# Designing a nanobody against a SinR family protein

The target is a bacterial SinR family protein.

Target sequence: MATYLITYDLNRPGQNYNDLFEAIKKIGIWWHCLDSTWIVKSNLTAAQVRDSLTPAIDNNDSLLVVVLSGVGAWTGLDDDCSSWLKNNL

Starting nanobody, numbered sequentially along the chain: QVQLQESGGGLVQPGGSLRLSCAASGFRFRGSSMSWVRQAPGEGREWVSSIYISHGFTYYADSVKGRFTIARDNVKNTLYLLMDSLKSDDTAVYYCAKEPPSGSRSSRLAYWGQGTQVTVSS

Folding the sequences together gives this model.
Amino acid sequence: MATYLITYDLNRPGQNYNDLFEAIKKIGIWWHCLDSTWIVKSNLTAAQVRDSLTPAIDNNDSLLVVVLSGVGAWTGLDDDCSSWLKNNL
Amino acid sequence: QVQLQESGGGLVQPGGSLRLSCAASGFRFRGSSMSWVRQAPGEGREWVSSIYISHGFTYYADSVKGRFTIARDNVKNTLYLLMDSLKSDDTAVYYCAKEPPSGSRSSRLAYWGQGTQVTVSS
């Protein structure tokens, strides 16, 4: 099981991106405490994660999926968000 | 601790308008997905509208599309529901709700306010 950072630029104001957000949640264990950034845990490859999300975005949007090493630092997150990172990153 | 307090409900005639407010505290407002859900007497809860606070992306149930507007104020940490062209079918207790910051393969609204009554009647 790998830990991925998913981040995006969504460029259609007023467009319904609910399908994207629901698709991200269906990948596995998920964390969303930043504006355009999610962390997920999944047995899928990074390419498979990207491909599962591509139907929910269009060609004006950008999407990046990268694997995380488990080392990180953060500030400005509330206790629930921070505790998840401590336990799952 | 997550706290959500709705206000702004009341009695209004058909065709009228109301603005509901939800004061939020105890969590990072900008990182949240928040919703309005309503419950009419003797009915289950019906999702009305949602917003991802950071992006401002909104979506609506078909029954309210074009009449209701969800909005937020990131300075006041307040969620709004602007209701226009109200009908008797809109009579319900309206709840503000928040998705948790993490989950597994699905989402559920985990944090709820106490509700504000909206009554549309002549």
């Amino acid at each position: 099981m790998a830990t991925y950072l998913i981040t995006y630029d969504l460029n259609r104001p007023g467009q319904n991106y609910n399908d994207l957000f629901e698709a991200i949640k269906k990948i596995g264990i998920w964390w969303h405490c930043l504006d355009s950034t999610w962390i997920v845990k999944s047995n899928l490859t990074a390419a498979q994660v990207r491909d599962s999300l591509t139907p929910a975005i269009d060609n004006n949007d950008s999407l990046l999926v990268v694997v995380l090493s488990g080392v990180g630092a953060w500030t400005g997150l509330d206790d629930d968000c921070s505790s998840w990172l401590k336990n799952n990153l | 601790q997550v706290q959500l307090q709705e206000s702004g409900g009341g009695l209004v005639q058909p065709g009228g308008s109301l603005r509901l407010s939800c004061a939020a505290s105890g969590f990072r407002f900008r990182g949240s997905s928040m919703s309005w859900v309503r419950q009419a007497p003797g009915e289950g809860r019906e999702w009305v509208s949602s917003i991802y606070i950071s992006h401002g992306f909104t979506y609506y149930a078909d029954s309210v599309k074009g009449r209701f507007t969800i909005a937020r104020d990131n300075v006041k940490n307040t969620l709004y529901l602007l209701m226009d062209s109200l009908k008797s079918d809109d009579t319900a207790v309206y709840y503000c709700a928040k998705e948790p910051p993490s989950g597994s393969r699905s989402s559920r609204l985990a944090y709820w306010g106490q509700g504000t009554q909206v009554t549309v009647s002549s």

All structures and effects on binding here are computed predictions, presumably reasonable guesses but not measurements.

## Across the binding loops

Trial 1. Would the F57M, P100F, G103Y variant bind less well than the starting design?

Result: Yes, it is predicted to bind far less well. In the starting binder, Phe57 in CDR2 rests against target Leu10, Tyr17 and Phe21. In CDR3, Pro100 grazes target Trp30, and Gly103 pairs with that tryptophan's backbone. The variant cannot be placed reliably, so its contacts are unknown. Tyrosine may not fit where glycine comes so close, but any of the substitutions could be responsible.

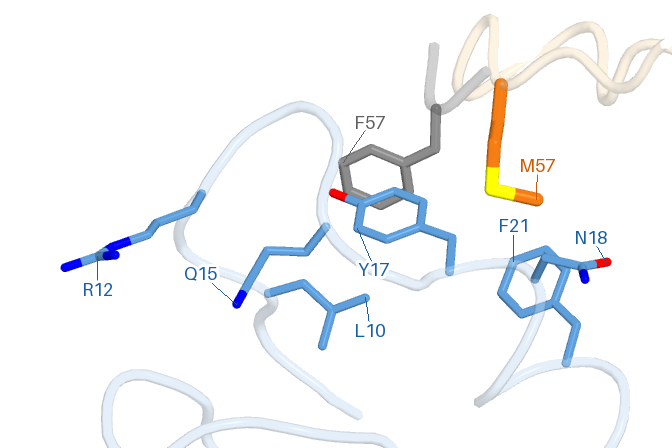
F57M near target Leu10, Tyr17 and Phe21, with the old side chain gray, the new one orange and target residues blue. Throughout, dashed lines are the polar contacts of just the one model drawn; only those that persist from model to model count as bonds in the text.

Trial 2. Does the R28H, S102D, S107N variant bind more tightly than the starting design?

Result: No, predicted binding is far weaker. Originally, binder Arg28 in CDR1 forms a salt bridge with target Asp35, while in CDR3 Ser102 lies against target Trp31 and Trp84, and Ser107 hydrogen-bonds to target Lys25. No dependable complex emerges for the variant. Losing polar partners or pressing a charge against aromatic rings could each be costly.

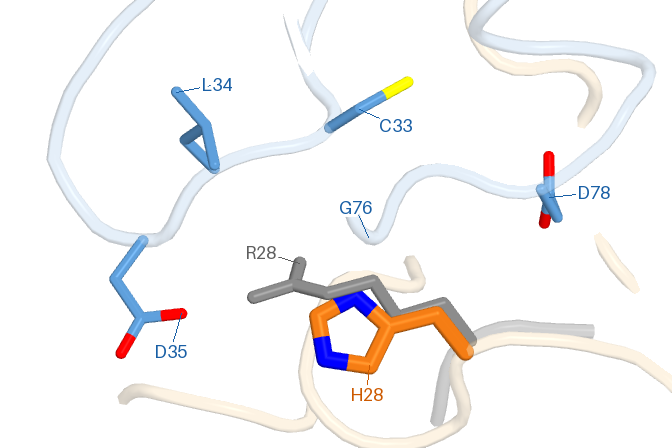
R28H beside target Cys33, Asp35 and Asp78.

Trial 3. Do R28H and Y59H push affinity up or down?

Result: Neither direction, the prediction suggests, so the starting design remains the current lead. Binder His28 keeps the backbone hydrogen bond to target Asp78 but gives up arginine's links to target Asp35 and Cys33. In CDR2, His59 hydrogen-bonds to target Asn18 as tyrosine does. The Arg28 salt bridge seems dispensable, at least in this pairing.

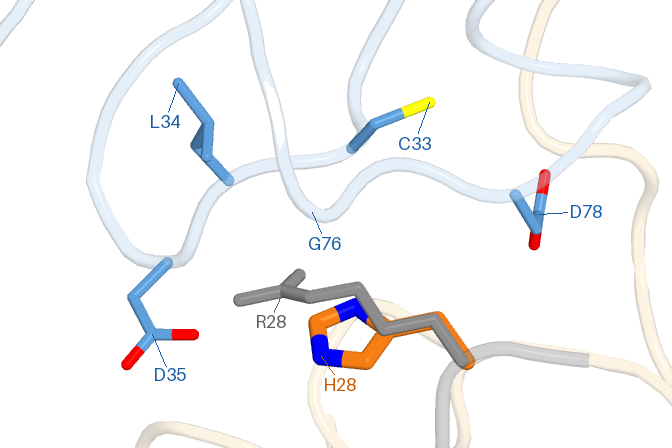
R28H with target Cys33, Asp35, Gly76 and Asp78.

## CDR3 and the target's tryptophans

Trial 4. Would the S102D, S104W variant bind less well than the current lead?

Result: Yes, far less well in the prediction. Binder Ser102 sits against target Trp31 and Trp84, and its neighbour Ser104 skims target Gly28, Ile29 and Trp30. The variant has no trustworthy placement. Both designs containing Asp102 fare badly, hinting that a carboxylate is costly to strip of water here, although the bulky new tryptophan could also interfere.

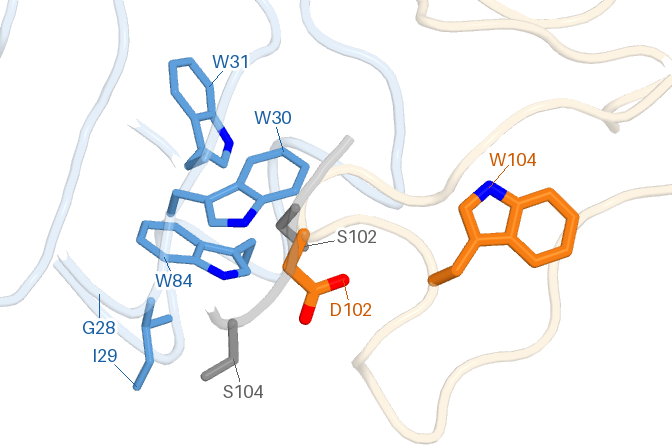
S102D and S104W near target Trp30, Trp31 and Trp84.

Trial 5. Does S102V alone make the binder hold more tightly?

Result: No, modelled binding is essentially unchanged, and the substitution is not kept. Valine touches target Trp31 and Trp84, as serine does. Nearby, a backbone hydrogen bond to target Trp30 passes from binder Ser106 to Ser104, and binder Arg105 loses contact with target Gly28. A small nonpolar side chain appears to be tolerated without adding anything.

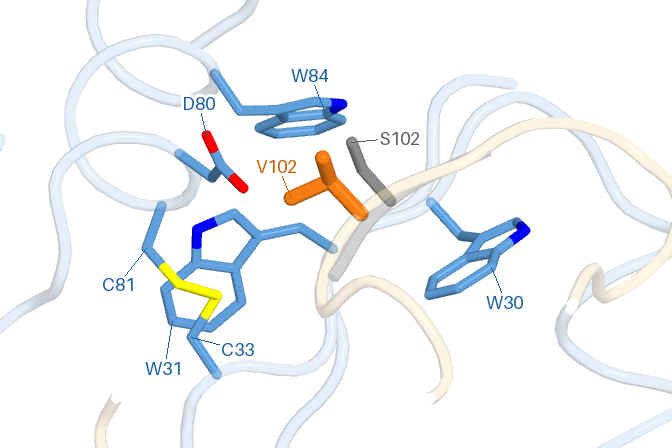
S102V beside target Trp31 and Trp84.

## CDR1 and the other loops

Trial 6. Does G31P move affinity up or down?

Result: Up, according to the prediction, and this variant becomes the current lead. Gly31 in CDR1 only brushes target His32 and Cys33, whereas proline settles against target Cys33 and Leu34. Binder Arg28 and Arg105 also gain hydrogen bonds to the target backbone, at Gly76 and Ile27 respectively. Proline's ring probably helps by supplying nonpolar surface and restraining a flexible loop.

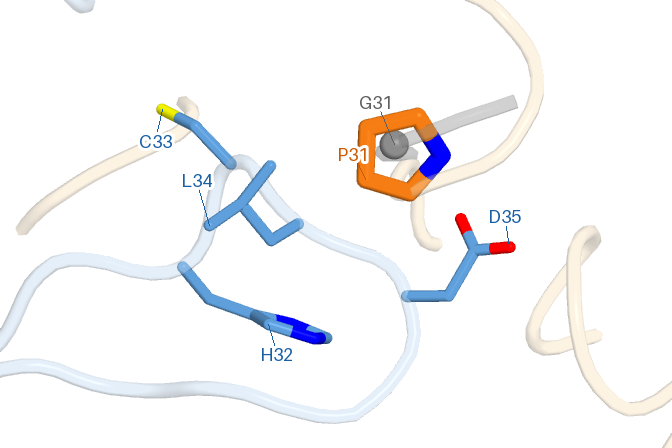
G31P beside target His32, Cys33 and Leu34.

Trial 7. Would P31S with R105A bind less well than the current lead?

Result: Yes, it is expected to bind less well. Binder Ser31 hardly reaches target Cys33 and loses proline's contact with target Leu34, while the adjacent binder Arg30 loses a salt bridge to target Asp35. In CDR3, Ala105 keeps the backbone pairing with target Gly28 but not arginine's hydrogen bonds to target Lys25, Lys26 and Ile27. Removing proline is a plausible cause, though it is not isolated.

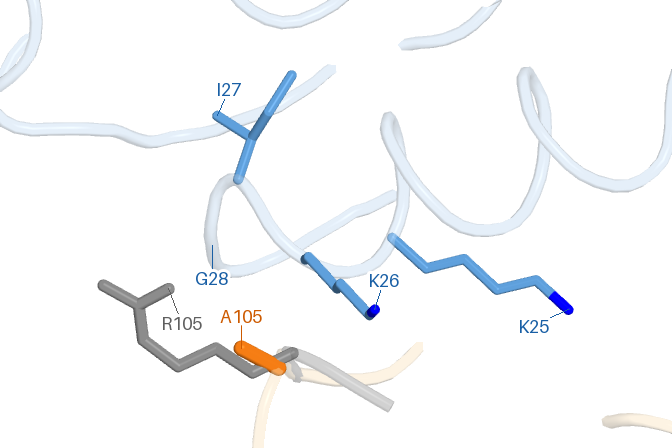
R105A near target Lys25, Lys26, Ile27 and Gly28.

## CDR2 and the middle of CDR3

Trial 8. Does the S54A, S102V, S104T variant bind more tightly?

Result: Yes, predicted binding is tighter, and all three substitutions enter the current lead. Ala54 in CDR2 lies against target Asp35, as serine does. Binder Val102 touches target Trp31 and Trp84, where serine in the preceding lead reaches only Trp84. Binder Thr104 turns a glancing contact into a backbone hydrogen bond to target Trp30, while binder Arg105 loses some hydrogen bonding. This trial alone cannot divide the credit.

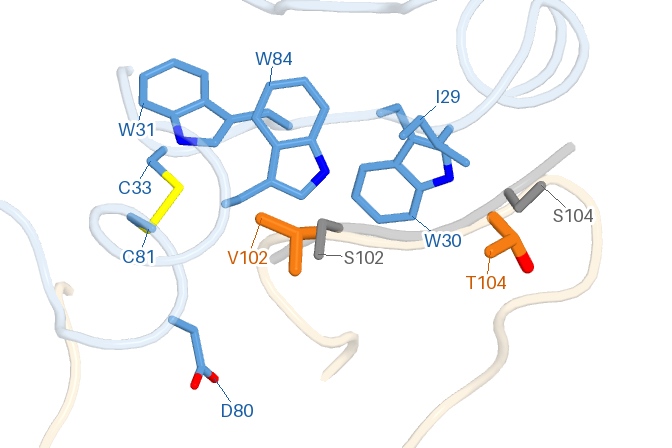
S102V and S104T near target Trp30, Trp31 and Trp84.

Trial 9. Do the reversions V102S and T104S push affinity up or down?

Result: Neither, by the computed outcome, and the current lead keeps Val102 and Thr104. Binder Ser102 still meets target Trp31 and Trp84. Binder Ser104 lets go of the hydrogen bond to target Trp30, but binder Ser106 takes it up. Since only S54A remains from trial 8, it probably accounts for that gain. Alanine may sit more comfortably than a hydroxyl-bearing serine there, though the contacts do not show why.

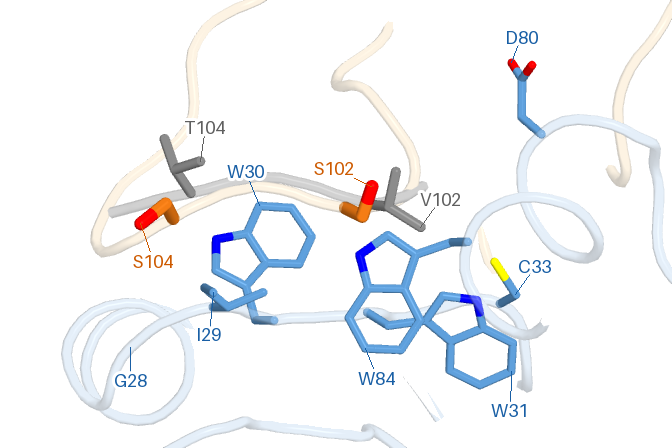
V102S and T104S near target Trp30, Trp31 and Trp84.

Trial 10. Would the P100Y, R105A variant bind less well than the current lead?

Result: No, it is predicted to bind better, and both substitutions are carried forward. Binder Tyr100 makes only marginal contact with target Trp30, like proline before it. Binder Ala105 stays against target Lys26 but loses arginine's hydrogen bond to that residue's backbone and its contact with target Gly28. These contacts do not explain the gain. Removing a positive charge beside target Lys25 and Lys26 may help, as may freeing the loop from proline.

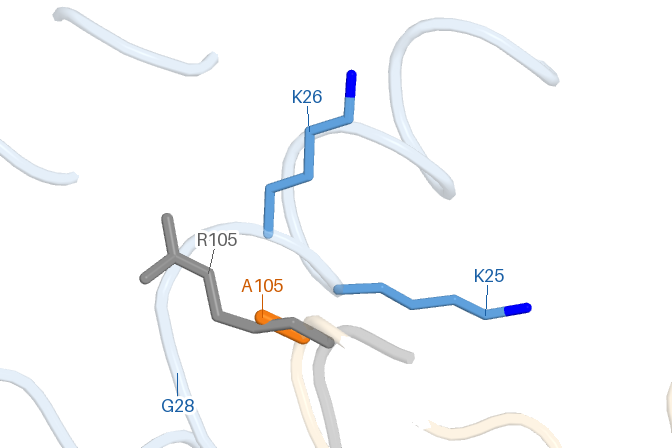
R105A beside target Lys25, Lys26 and Gly28.

Trial 11. Does S106T tighten binding?

Result: No, predicted binding is essentially unchanged, so serine stays. Neither residue at this CDR3 position keeps a lasting contact with the target, which may be why an extra methyl group matters little. Binder Ala105 gains a backbone hydrogen bond with target Gly28, without evident benefit.

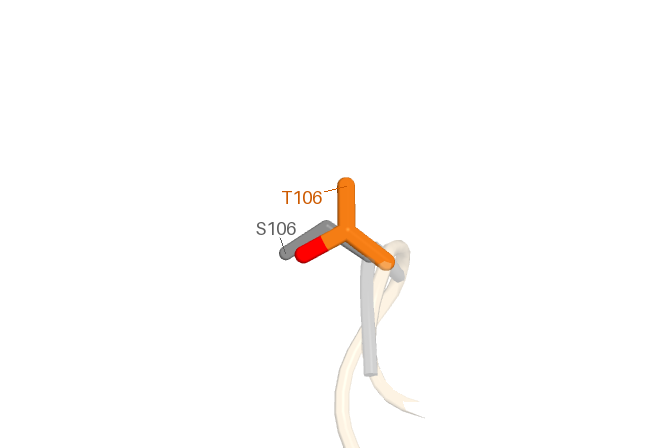
S106T, with no target residue close enough to be drawn.

## Around the target's Glu22, Lys25 and Lys26

Trial 12. Do P31N and A105R send affinity up or down?

Result: Down, in the prediction. Binder Asn31 only grazes target Cys33 and Asp35, giving up proline's fit against target Cys33 and Leu34. Binder Arg105 spreads from target Lys26 onto Ile27 and Gly28, but returns a positive charge to the neighbourhood of the lysines. Either substitution could hurt, and the outcome agrees with trials 6 and 7 in favoring proline at binder position 31.

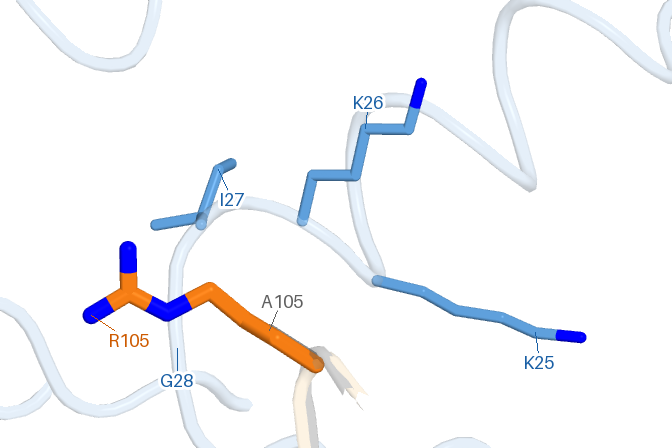
A105R beside target Lys25, Lys26, Ile27 and Gly28.

Trial 13. Would V102A with R108G bind less well than the current lead?

Result: Yes, modelled binding is far weaker. Binder Ala102 retains valine's contacts with target Trp31 and Trp84. Further along CDR3, Arg108 forms a salt bridge with target Glu22 and lies against target Lys25 despite their like charges, whereas Gly108 holds neither. The missing salt bridge is a likely cause, perhaps compounded by a floppier loop.

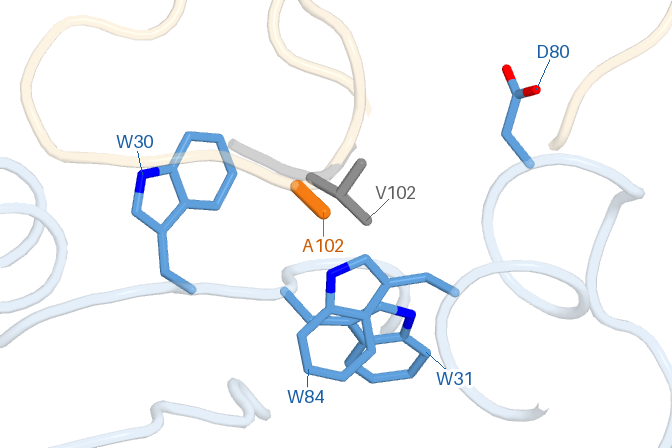
V102A beside target Trp31 and Trp84.

Trial 14. Does the V102S, R108A variant bind more tightly than the current lead?

Result: No, binding is predicted to be weaker. Binder Ser102 still touches target Trp31 and Trp84, but binder Ala108 cannot pair with target Glu22. Binder Glu99 and Thr104 also lose contacts with target Trp30. Because serine and valine look interchangeable at position 102 in trials 5 and 9, the loss of Arg108 is the likelier explanation.

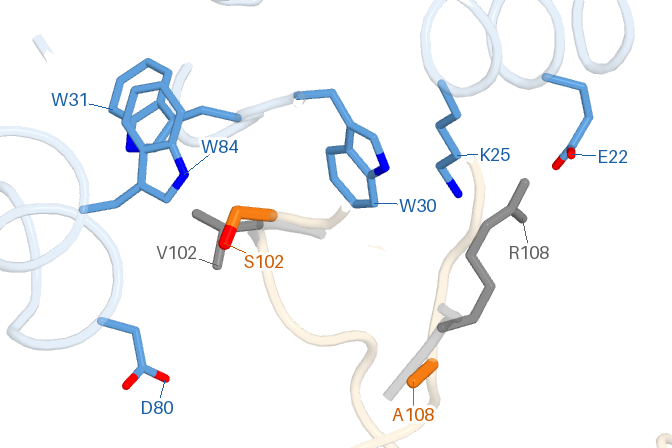
V102S and R108A with target Glu22, Lys25, Trp31 and Trp84.

Trial 15. Do F57M and A105D push affinity up or down?

Result: Down, and by a large predicted margin. Binder Met57 reaches the same target residues as phenylalanine, Leu10, Tyr17 and Phe21, but a flexible chain may fill this aromatic patch less well than a ring. Binder Asp105 loses alanine's snug contact with target Lys26 and forms no salt bridge with the nearby lysines, so an opposite charge is no guarantee of pairing. The two effects cannot be separated.

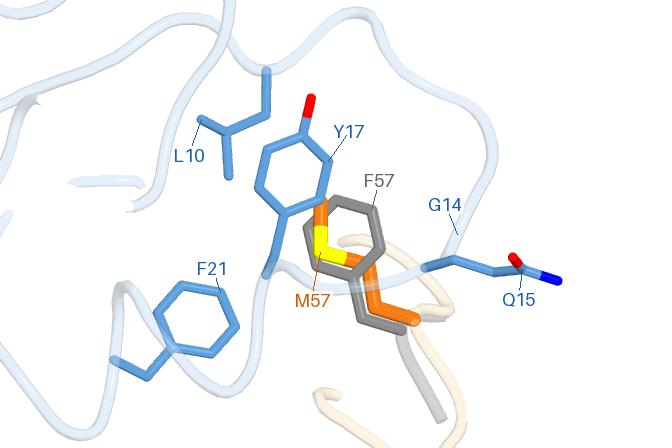
F57M beside target Leu10, Tyr17 and Phe21.

## CDR1 and the surface around target Asp80

Trial 16. Would the S33L, V102Y variant bind less well than the current lead?

Result: No, it is expected to bind better, and it becomes the current lead. Binder Tyr102 keeps the contacts with target Trp31 and Trp84 and extends to Asp80, plausibly because a broad ring suits this aromatic surface. In CDR1, Leu33 just reaches target Lys25, where serine has no stable contact. Binder Phe57 also gains contact with target Gln15 and Asn16. Either substitution, or both, may supply the gain.

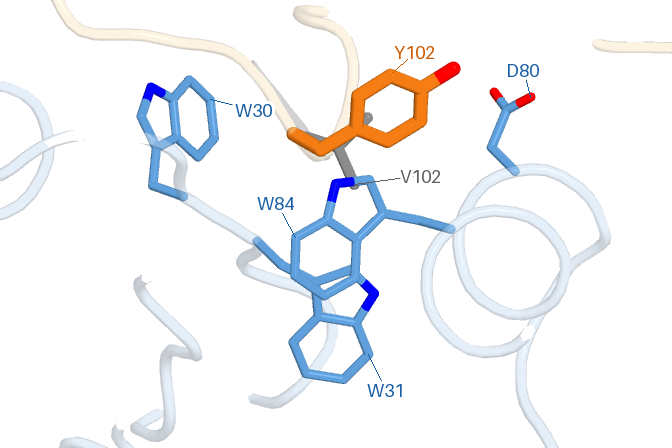
V102Y beside target Trp31, Asp80 and Trp84.

Trial 17. Does the R30V, Y111H variant bind more tightly?

Result: No, computed binding is far weaker. In CDR1, Val30 cannot replace arginine's salt bridge with target Asp35 and merely brushes target Cys33. In CDR3, Tyr111 rests against target Asp80 and hydrogen-bonds to it, while the shorter histidine scarcely reaches it. Both substitutions take a partner away from an acidic target residue, so both may contribute.

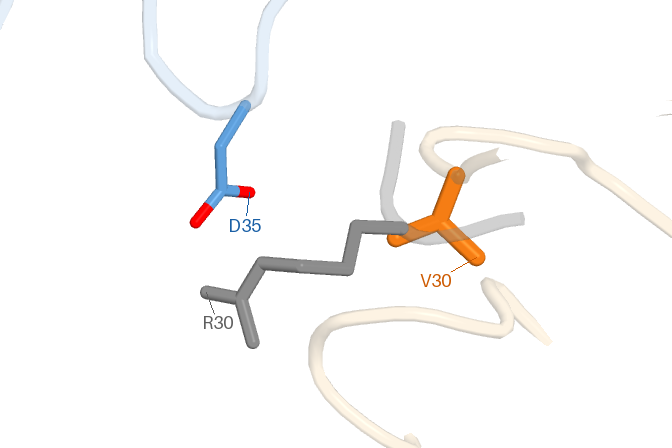
R30V beside target Asp35.

## The whole interface

The best design is the one from trial 16, which is predicted to bind far better than the start. It carries G31P, S33L, S54A, P100Y, S102Y, S104T and R105A.

Final sequence: QVQLQESGGGLVQPGGSLRLSCAASGFRFRPSLMSWVRQAPGEGREWVSSIYIAHGFTYYADSVKGRFTIARDNVKNTLYLLMDSLKSDDTAVYYCAKEYPYGTASSRLAYWGQGTQVTVSS

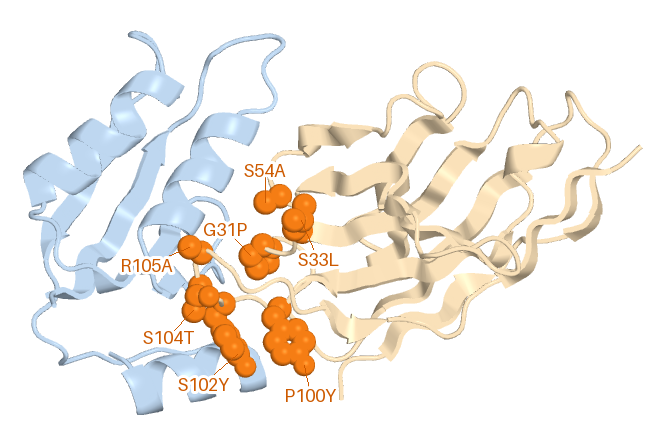
The final complex, with the target pale blue, the binder pale orange and side chains that differ from the start as orange spheres.

The predictions favor a binder that combines close nonpolar contact with partners for the target's acidic residues. The clearest case is binder Pro31 against target Cys33 and Leu34, followed by a small alanine at binder position 54. Evidence from combined substitutions supports the aromatic binder Phe57 on target Leu10, Tyr17 and Phe21. It also supports binder Arg30, Arg108 and Tyr111 facing target Asp35, Glu22 and Asp80, respectively.

In CDR3, Pro101 and Gly103 pair with the target backbone at His32 and Trp30, and Glu99 forms a salt bridge with target Lys25. Binder position 102 accepts uncharged side chains against the target's tryptophans, and the best design has tyrosine there and alanine at 105.

The predictions argue against replacing binder Pro31 or Phe57 and against leaving those acidic target residues without their partners. They also caution against aspartate at binder positions 102 or 105 and large rings at 103 or 104, although each of these appears only alongside other substitutions.